Designing a minibinder against an HPt domain-containing protein

The target is an HPt domain-containing protein from Chromatiaceae.

Target sequence: MEETHPVIDDRTLAEIRDLMAEDFGDFIERFLVDAADLLDGADRALADGDARGVELSAHTLKSSAASVGARALSEAACDLEASGRSRELSGAGPLLAQTRAELERAGHAFAVQIERKPST

Starting binder: SKEEQIKELEEGLEEYIKKAREKIKKLVNKGPDPVTRNELTNFIKSAMLGIRFIKRQIERLKKQ

Modelled complex:
Amino acid sequence: MEETHPVIDDRTLAEIRDLMAEDFGDFIERFLVDAADLLDGADRALADGDARGVELSAHTLKSSAASVGARALSEAACDLEASGRSRELSGAGPLLAQTRAELERAGHAFAVQIERKPST
Amino acid sequence: SKEEQIKELEEGLEEYIKKAREKIKKLVNKGPDPVTRNELTNFIKSAMLGIRFIKRQIERLKKQ
Repeated sequence: MEETHPVIDDRTLAEIRDLMAEDFGDFIERFLVDAADLLDGADRALADGDARGVELSAHTLKSSAASVGARALSEAACDLEASGRSRELSGAGPLLAQTRAELERAGHAFAVQIERKPST
Repeated sequence: SKEEQIKELEEGLEEYIKKAREKIKKLVNKGPDPVTRNELTNFIKSAMLGIRFIKRQIERLKKQ
């Protein structure tokens, strides 16, 4: 049986929503901006052949995505990190593109969660 | 009494959450550098474990 990673870990996100309360939307928006900046950095590092830069940007994204429940994004960043760590950058372009796609999916999923009323 | 112990824990939980929220906001505003982001990530994980622990204690008392 294959397990897929959900876009959002619902339990983690619910806990962040309870923790942040009315600041939840601003906190998530800041995460999404920071995540995009990290991927822009990884893209520049890849263009420069800088495997260490790819690894470091992806590592940071992996950790921050996990902390807010962006599980699929975190796993995509993990694969990108491994590419940089191994210095096998020939596959890093597709992995970076996949990670950007997961960021877009996480952003969409978060937007739905921000618009939802808490259940009673 | 048991009711007083539960009330104390619930008030403590609310204070814990408020302080954790304040620290998270402070870390977010401090900047996106790798050291600060790592501190933020670790603190969020620790805060969530603490909240779960306090809620578990409240549940245990309610079941006595």

Every structure and binding effect described here is computed, not measured.

1. Q: In the starting binder, the first reference, Arg21 hydrogen-bonds to the backbone of target Leu19 and touches Met20, while binder Val28 meets target Phe27 and Arg30. What does p.Arg21Gly + p.Val28Glu do in helix 1?

A: Predicted binding is greatly reduced, and no reliable complex emerges. Glycine removes a side chain and glutamate brings charge to an aromatic contact, so either could be responsible.

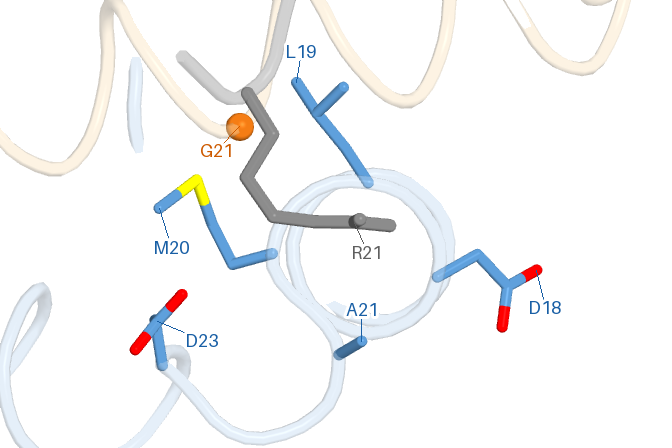
Replacement p.Arg21Gly laid onto the reference pose near target Leu19 and Met20, with the old side chain gray, the new residue orange and target residues blue. In every panel, a dashed line is a polar contact in that particular model; the text goes by what most predictions agree on, which may be fewer bonds.

2. Q: Binder Ala20 grazes target Leu19, and Met48, in binder helix 2, rests against target Glu15 and Ile16. How does p.Ala20Tyr + p.Met48Phe fare?

A: Predicted binding is essentially unchanged, and the reference stays. Both rings keep the old contacts, suggesting that there is room for bulk but little reward for it.

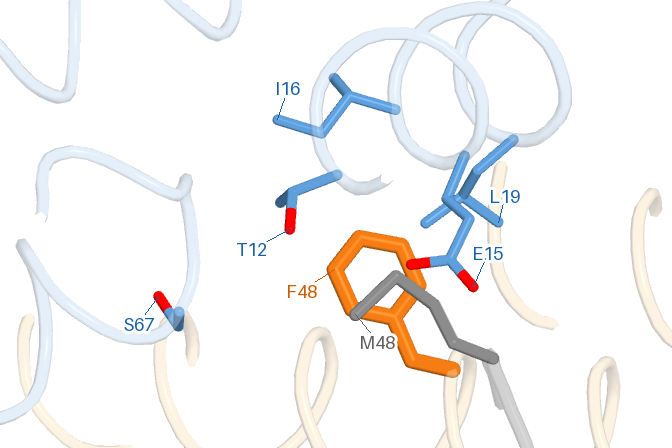
Replacement p.Met48Phe beside target Glu15 and Ile16.

3. Q: Binder Met48 covers target Glu15 and Ile16, and binder Arg52 forms a salt bridge with that glutamate. What follows from p.Met48Gln + p.Arg52Val?

A: The variant ranks worse, and its placement is uncertain. It probably suffers from losing nonpolar cover, the charge pair, or both.

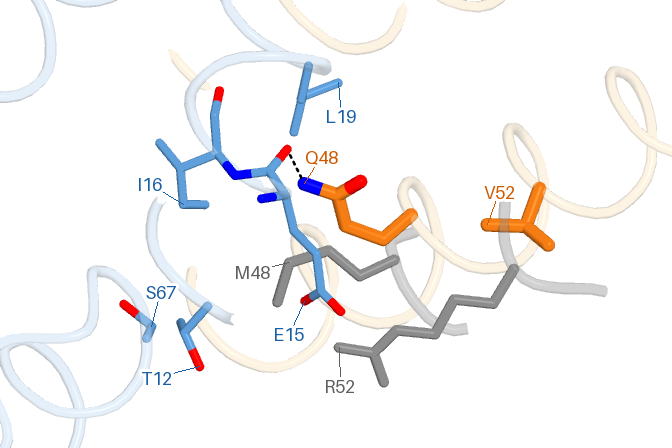
Replacements p.Met48Gln + p.Arg52Val near target Glu15 and Ile16.

4. Q: Binder Val28 lies against target Phe27 and Arg30, and binder Met48 against target Glu15 and Ile16. What is the effect of p.Val28Ile + p.Met48Leu?

A: Predicted binding is improved, and this becomes the reference. Both residues keep their partners, including a backbone hydrogen bond from binder position 28 to target Arg30. A snugger hydrophobic fit is plausible, though neither replacement can be credited alone.

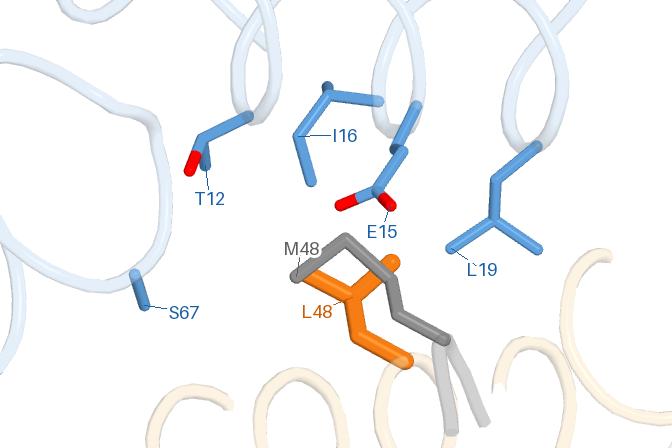
Replacement p.Met48Leu beside target Glu15 and Ile16.

5. Q: Binder Ile28 contacts target Phe27 and Arg30, while binder Arg52 pairs with target Glu15. How does p.Ile28Met + p.Arg52Lys compare?

A: It comes out level in the prediction and is not kept. Those contacts persist, although binder Arg37 leaves target Leu38. Preserving nonpolar character at one site and positive charge at the other seems sufficient.

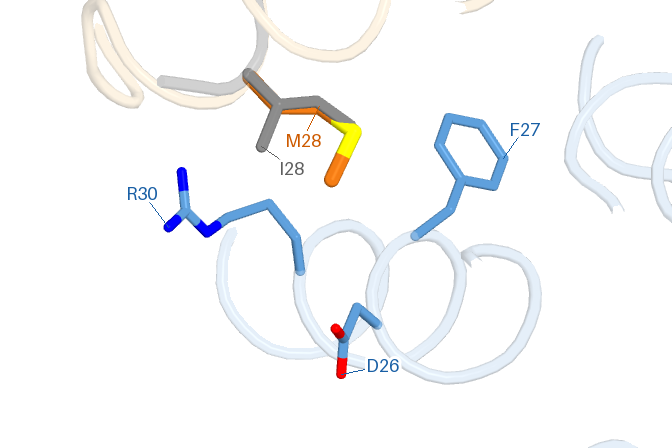
Replacement p.Ile28Met beside target Phe27 and Arg30.

6. Q: Binder Ile24 sits among target Leu19, Met20 and Phe27, and binder Lys25 forms a salt bridge with target Asp23. What happens with p.Ile24Thr + p.Lys25Tyr?

A: The pair is predicted to be very damaging, leaving no dependable binding geometry. Threonine likely covers the hydrophobic patch poorly, and tyrosine cannot supply lysine's charge.

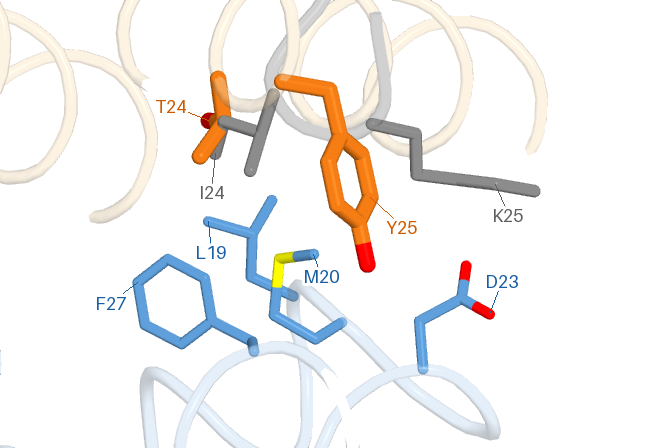
Replacements p.Ile24Thr + p.Lys25Tyr near target Leu19, Met20, Asp23 and Phe27.

7. Q: Binder Arg21 engages target Met20 and the Leu19 backbone, while binder Leu48 covers target Glu15 and Ile16. Where does p.Arg21Lys + p.Leu48Gln rank?

A: It ranks worse. Binder Lys21 bonds to the target's Met20 backbone and pairs with its Glu22 and Asp23. Binder Gln48 trades its packing for a hydrogen bond to the backbone of target Ser67. The new polar contacts apparently do not repay what is lost.

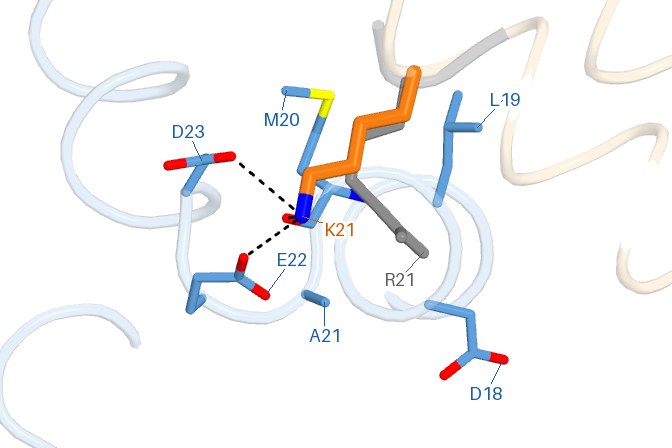
Replacement p.Arg21Lys near target Met20, Glu22 and Asp23.

8. Q: Binder Ile17 leans on target Leu19, and binder Arg52 pairs with target Glu15. What does p.Ile17Asn + p.Arg52Leu do?

A: Predicted binding is reduced. Binder Asn17 still meets target Leu19, but binder Leu52 finds no lasting partner. Losing the arginine is a likely cause, even though binder Lys55 takes up a salt bridge with target Glu15.

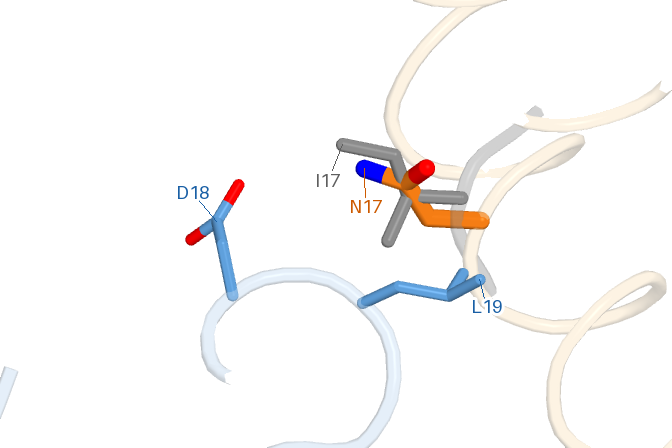
Replacement p.Ile17Asn beside target Asp18 and Leu19.

9. Q: Binder Ala20 brushes target Leu19, and binder Ile44 contacts target Phe27 and Ser67. How does p.Ala20Asn + p.Ile44Thr fare?

A: It comes out ahead in the prediction and becomes the reference. Binder Asn20 stays peripheral, and Thr44 retains target Phe27. Binder Leu27 and Leu40 now reach target Arg30, and binder Ile51 reaches target Leu19, while binder Arg37 loses its salt bridge to target Asp34. The smaller threonine may let the helices settle differently, but its effect is not isolated.

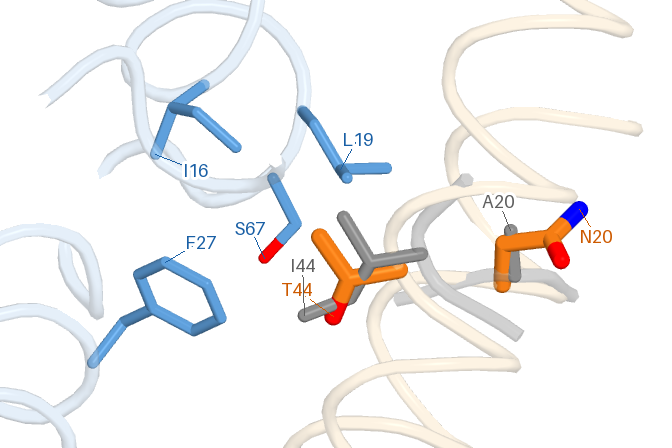
Replacements p.Ala20Asn + p.Ile44Thr near target Leu19, Phe27 and Ser67.

10. Q: Binder Ile17 touches target Leu19, and binder Arg37 lies along target Asp34 and Leu38. What comes of p.Ile17Thr + p.Arg37Lys?

A: The pair is predicted to be tolerated, without displacing the reference. Both positions keep their partners, and binder Lys37 adds a salt bridge to target Asp37. That gain may be offset by binder Leu40 leaving target Arg30.

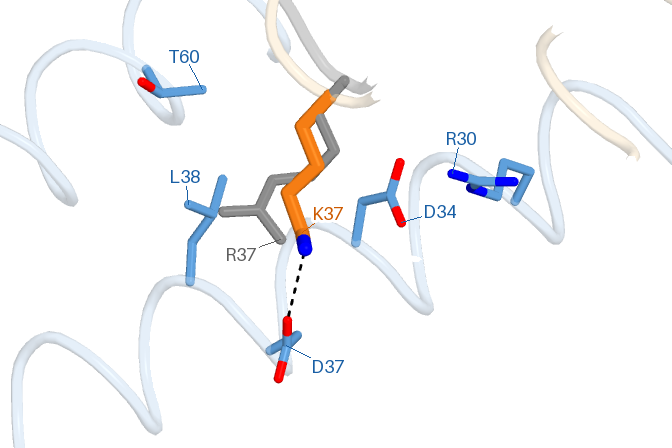
Replacement p.Arg37Lys near target Asp34, Asp37 and Leu38.

11. Q: Binder Arg21 bonds to the target backbone at Asp18 and Leu19 and rests on Met20, while binder Lys45 skims target Ser63. What does p.Arg21Gln + p.Lys45Leu do?

A: It ranks far worse. Binder Gln21 holds only target Leu19, binder Leu45 meets target Ser67, and binder Lys25 loses its salt bridge to target Asp23. Shorter, neutral glutamine probably cannot reproduce arginine's reach and hydrogen bonding.

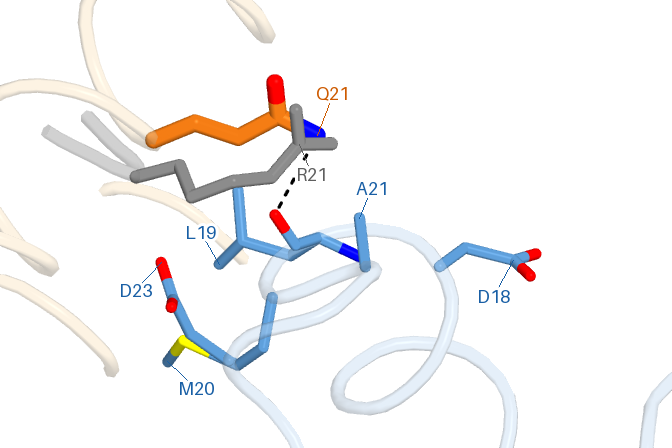
Replacement p.Arg21Gln near target Asp18, Leu19 and Met20.

12. Q: Binder Ile24 contacts target Leu19, Met20 and Phe27, and binder Asn29 just reaches target Arg30. How does p.Ile24Leu + p.Asn29Ser compare?

A: Predicted binding is about the same, so the reference stands. Binder Leu24 keeps target Leu19 and Met20 but not Phe27, binder Ser29 has no stable partner, and binder Lys55 loses a salt bridge to target Asp18. Leucine apparently covers enough of the hydrophobic patch.

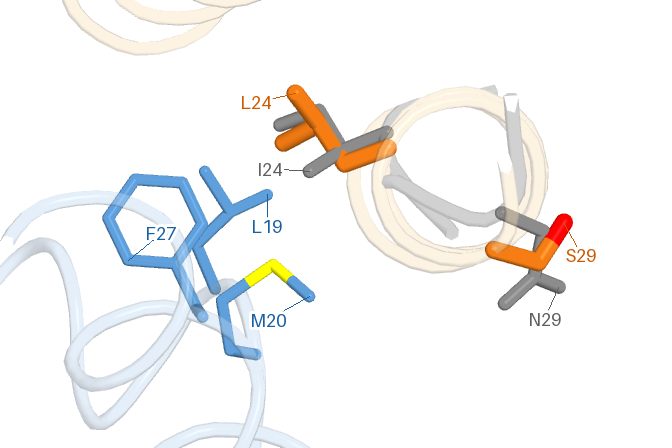
Replacements p.Ile24Leu + p.Asn29Ser with target Leu19, Met20 and Phe27.

13. Q: Binder Arg21 engages target Asp18, Leu19 and Met20, and binder Arg37 lies against target Asp34 and Leu38. What follows from p.Arg21Tyr + p.Arg37Glu?

A: The variant falls far behind in the prediction and cannot be placed reliably. Tyrosine lacks arginine's array of hydrogen-bond donors, and glutamate may be repelled by target Asp34 and Asp37.

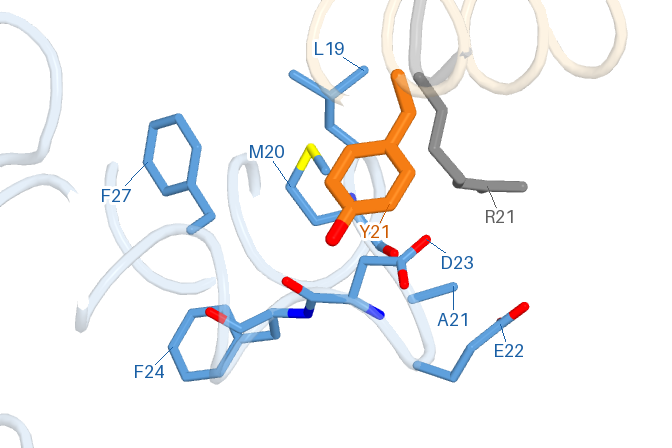
Replacement p.Arg21Tyr laid onto the reference pose near target Leu19, Met20 and Asp23.

14. Q: Binder Ile28 sits against target Phe27 and Arg30, and binder Lys45 grazes target Ser63. What is the effect of p.Ile28Phe + p.Lys45Ser?

A: The pair is predicted to be damaging. Binder Phe28 additionally touches target Asp26, and binder Ser45 brushes target Ser67, but binder positions 27 and 28 lose their backbone hydrogen bonds to target Arg30. The rigid ring may push this end of the helix out of place.

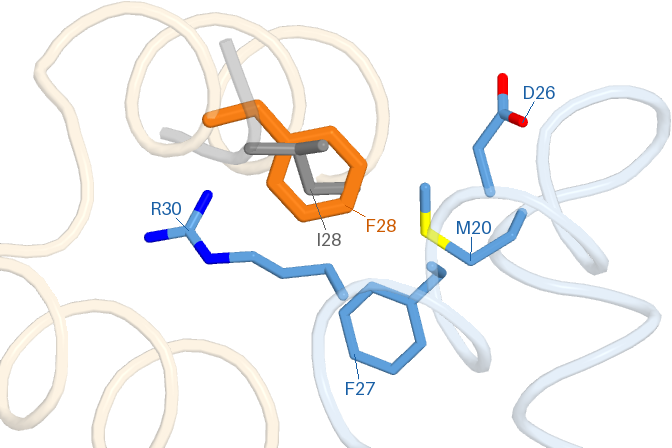
Replacement p.Ile28Phe near target Asp26, Phe27 and Arg30.

15. Q: Binder Arg52 and Lys55 form salt bridges with target Glu15 and Asp18, respectively. What happens with p.Arg52Tyr + p.Lys55Leu?

A: Predicted binding is sharply reduced, with no trustworthy model of the complex. Removing both positive charges probably leaves this acidic stretch of the target without a partner.

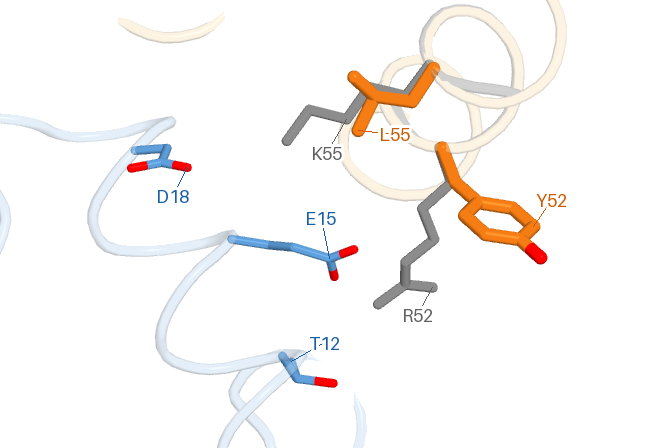
Replacements p.Arg52Tyr + p.Lys55Leu laid onto the reference pose near target Glu15 and Asp18.

16. Q: Binder Lys25 pairs with target Asp23, and binder Ile28 meets target Phe27 and Arg30. Where does p.Lys25Asn + p.Ile28Tyr rank?

A: It ranks much worse. Binder Asn25 offers a hydrogen bond in place of the salt bridge. Binder Tyr28 keeps its partners and bonds to the backbone of target Phe27, but binder Leu27, Gly31 and Leu40 all lose target Arg30. Lost charge and added bulk may both contribute.

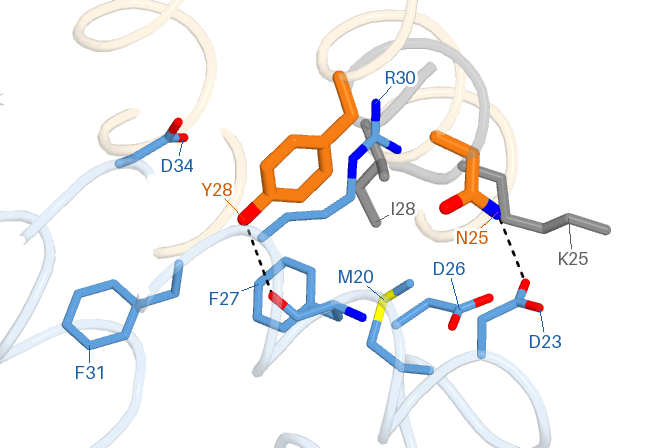
Replacements p.Lys25Asn + p.Ile28Tyr near target Asp23, Phe27 and Arg30.

17. Q: Binder Ile17 touches target Leu19, while binder Arg52 pairs with target Glu15. How does p.Ile17Val + p.Arg52Pro fare?

A: It is predicted to be severely damaging. Binder Val17 retains its contact, but Pro52 scarcely reaches target Glu15. Proline is the likelier cause, since it removes the charge and tends to disrupt helices.

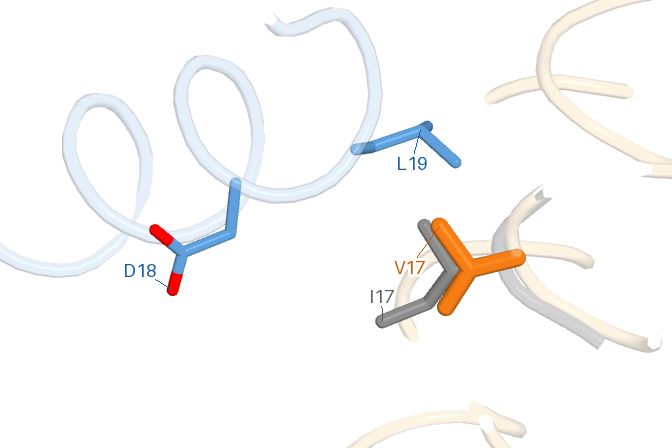
Replacement p.Ile17Val beside target Asp18 and Leu19.

18. Q: Binder Ile17 rests on target Leu19, and binder Lys45 skims target Ser63. What does p.Ile17Val + p.Lys45Tyr do?

A: Predicted binding is effectively unchanged, and the reference stays. Binder Val17 keeps target Leu19, while binder Tyr45 only brushes target Ser63 and Ser67. Tolerance of valine here supports blaming proline in the previous variant.

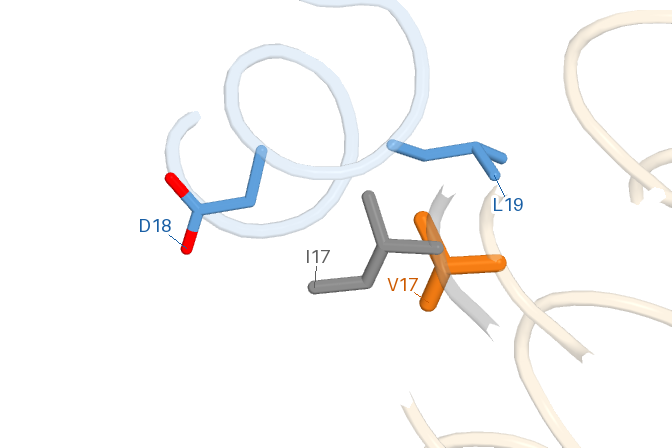
Replacement p.Ile17Val with target Asp18 and Leu19.

19. Q: Binder Asn29 and Thr36 each make glancing contact with target Arg30. What comes of p.Asn29Ala + p.Thr36Val?

A: The pair is predicted to be advantageous and joins the reference. Binder Ala29 has no lasting contact, Val36 still only grazes target Arg30, and binder Leu48 gains target Ser67. These contacts hardly explain the result; both new residues may simply suit a helix better.

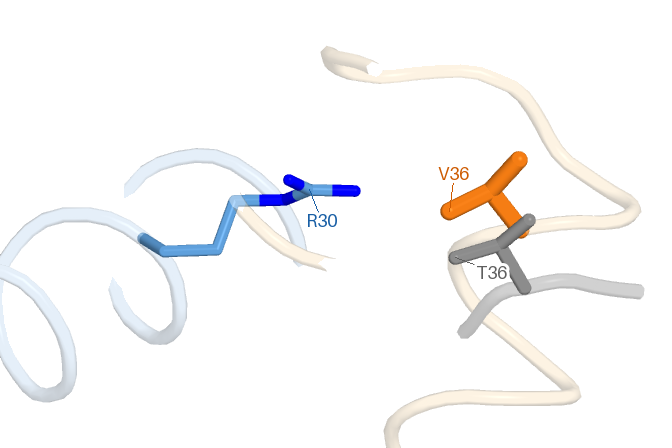
Replacement p.Thr36Val beside target Arg30.

The best design overall is variant 19, which ranks far better than the start in the prediction. It carries p.Ala20Asn + p.Val28Ile + p.Asn29Ala + p.Thr36Val + p.Ile44Thr + p.Met48Leu.

Final binder: SKEEQIKELEEGLEEYIKKNREKIKKLIAKGPDPVVRNELTNFTKSALLGIRFIKRQIERLKKQ

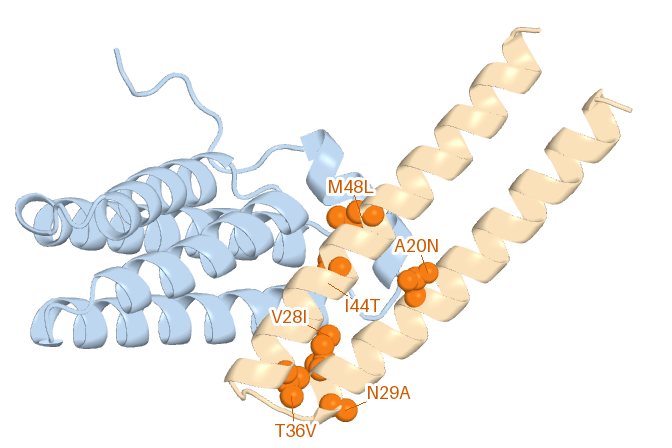
The final complex, with the target pale blue, the binder pale orange and side chains that differ from the start as orange spheres.

Against this target, the predictions favor medium-sized hydrophobic side chains at the center of the interface: isoleucine or leucine at binder position 24 over target Leu19 and Met20, isoleucine or methionine at 28 against target Phe27 and Arg30, and leucine at 48 against target Ile16. Threonine at 44, alanine at 29 and valine at 36 accompany gains, as does asparagine at 20, though each arrives in a pair.

Around this center, the predictions favor positive charge: arginine at binder position 21 for the target backbone at Asp18 and Leu19, lysine at 25 for target Asp23, and arginine or lysine at 37 near target Asp34 and at 52 for target Glu15. Binder positions 17, 20 and 45 appear more permissive.

As far as paired replacements can show, the choices to avoid in the binder are replacing Arg21, removing or reversing those charges, polar side chains at 24 or 48, aromatic or acidic ones at 28, and proline within helix 2.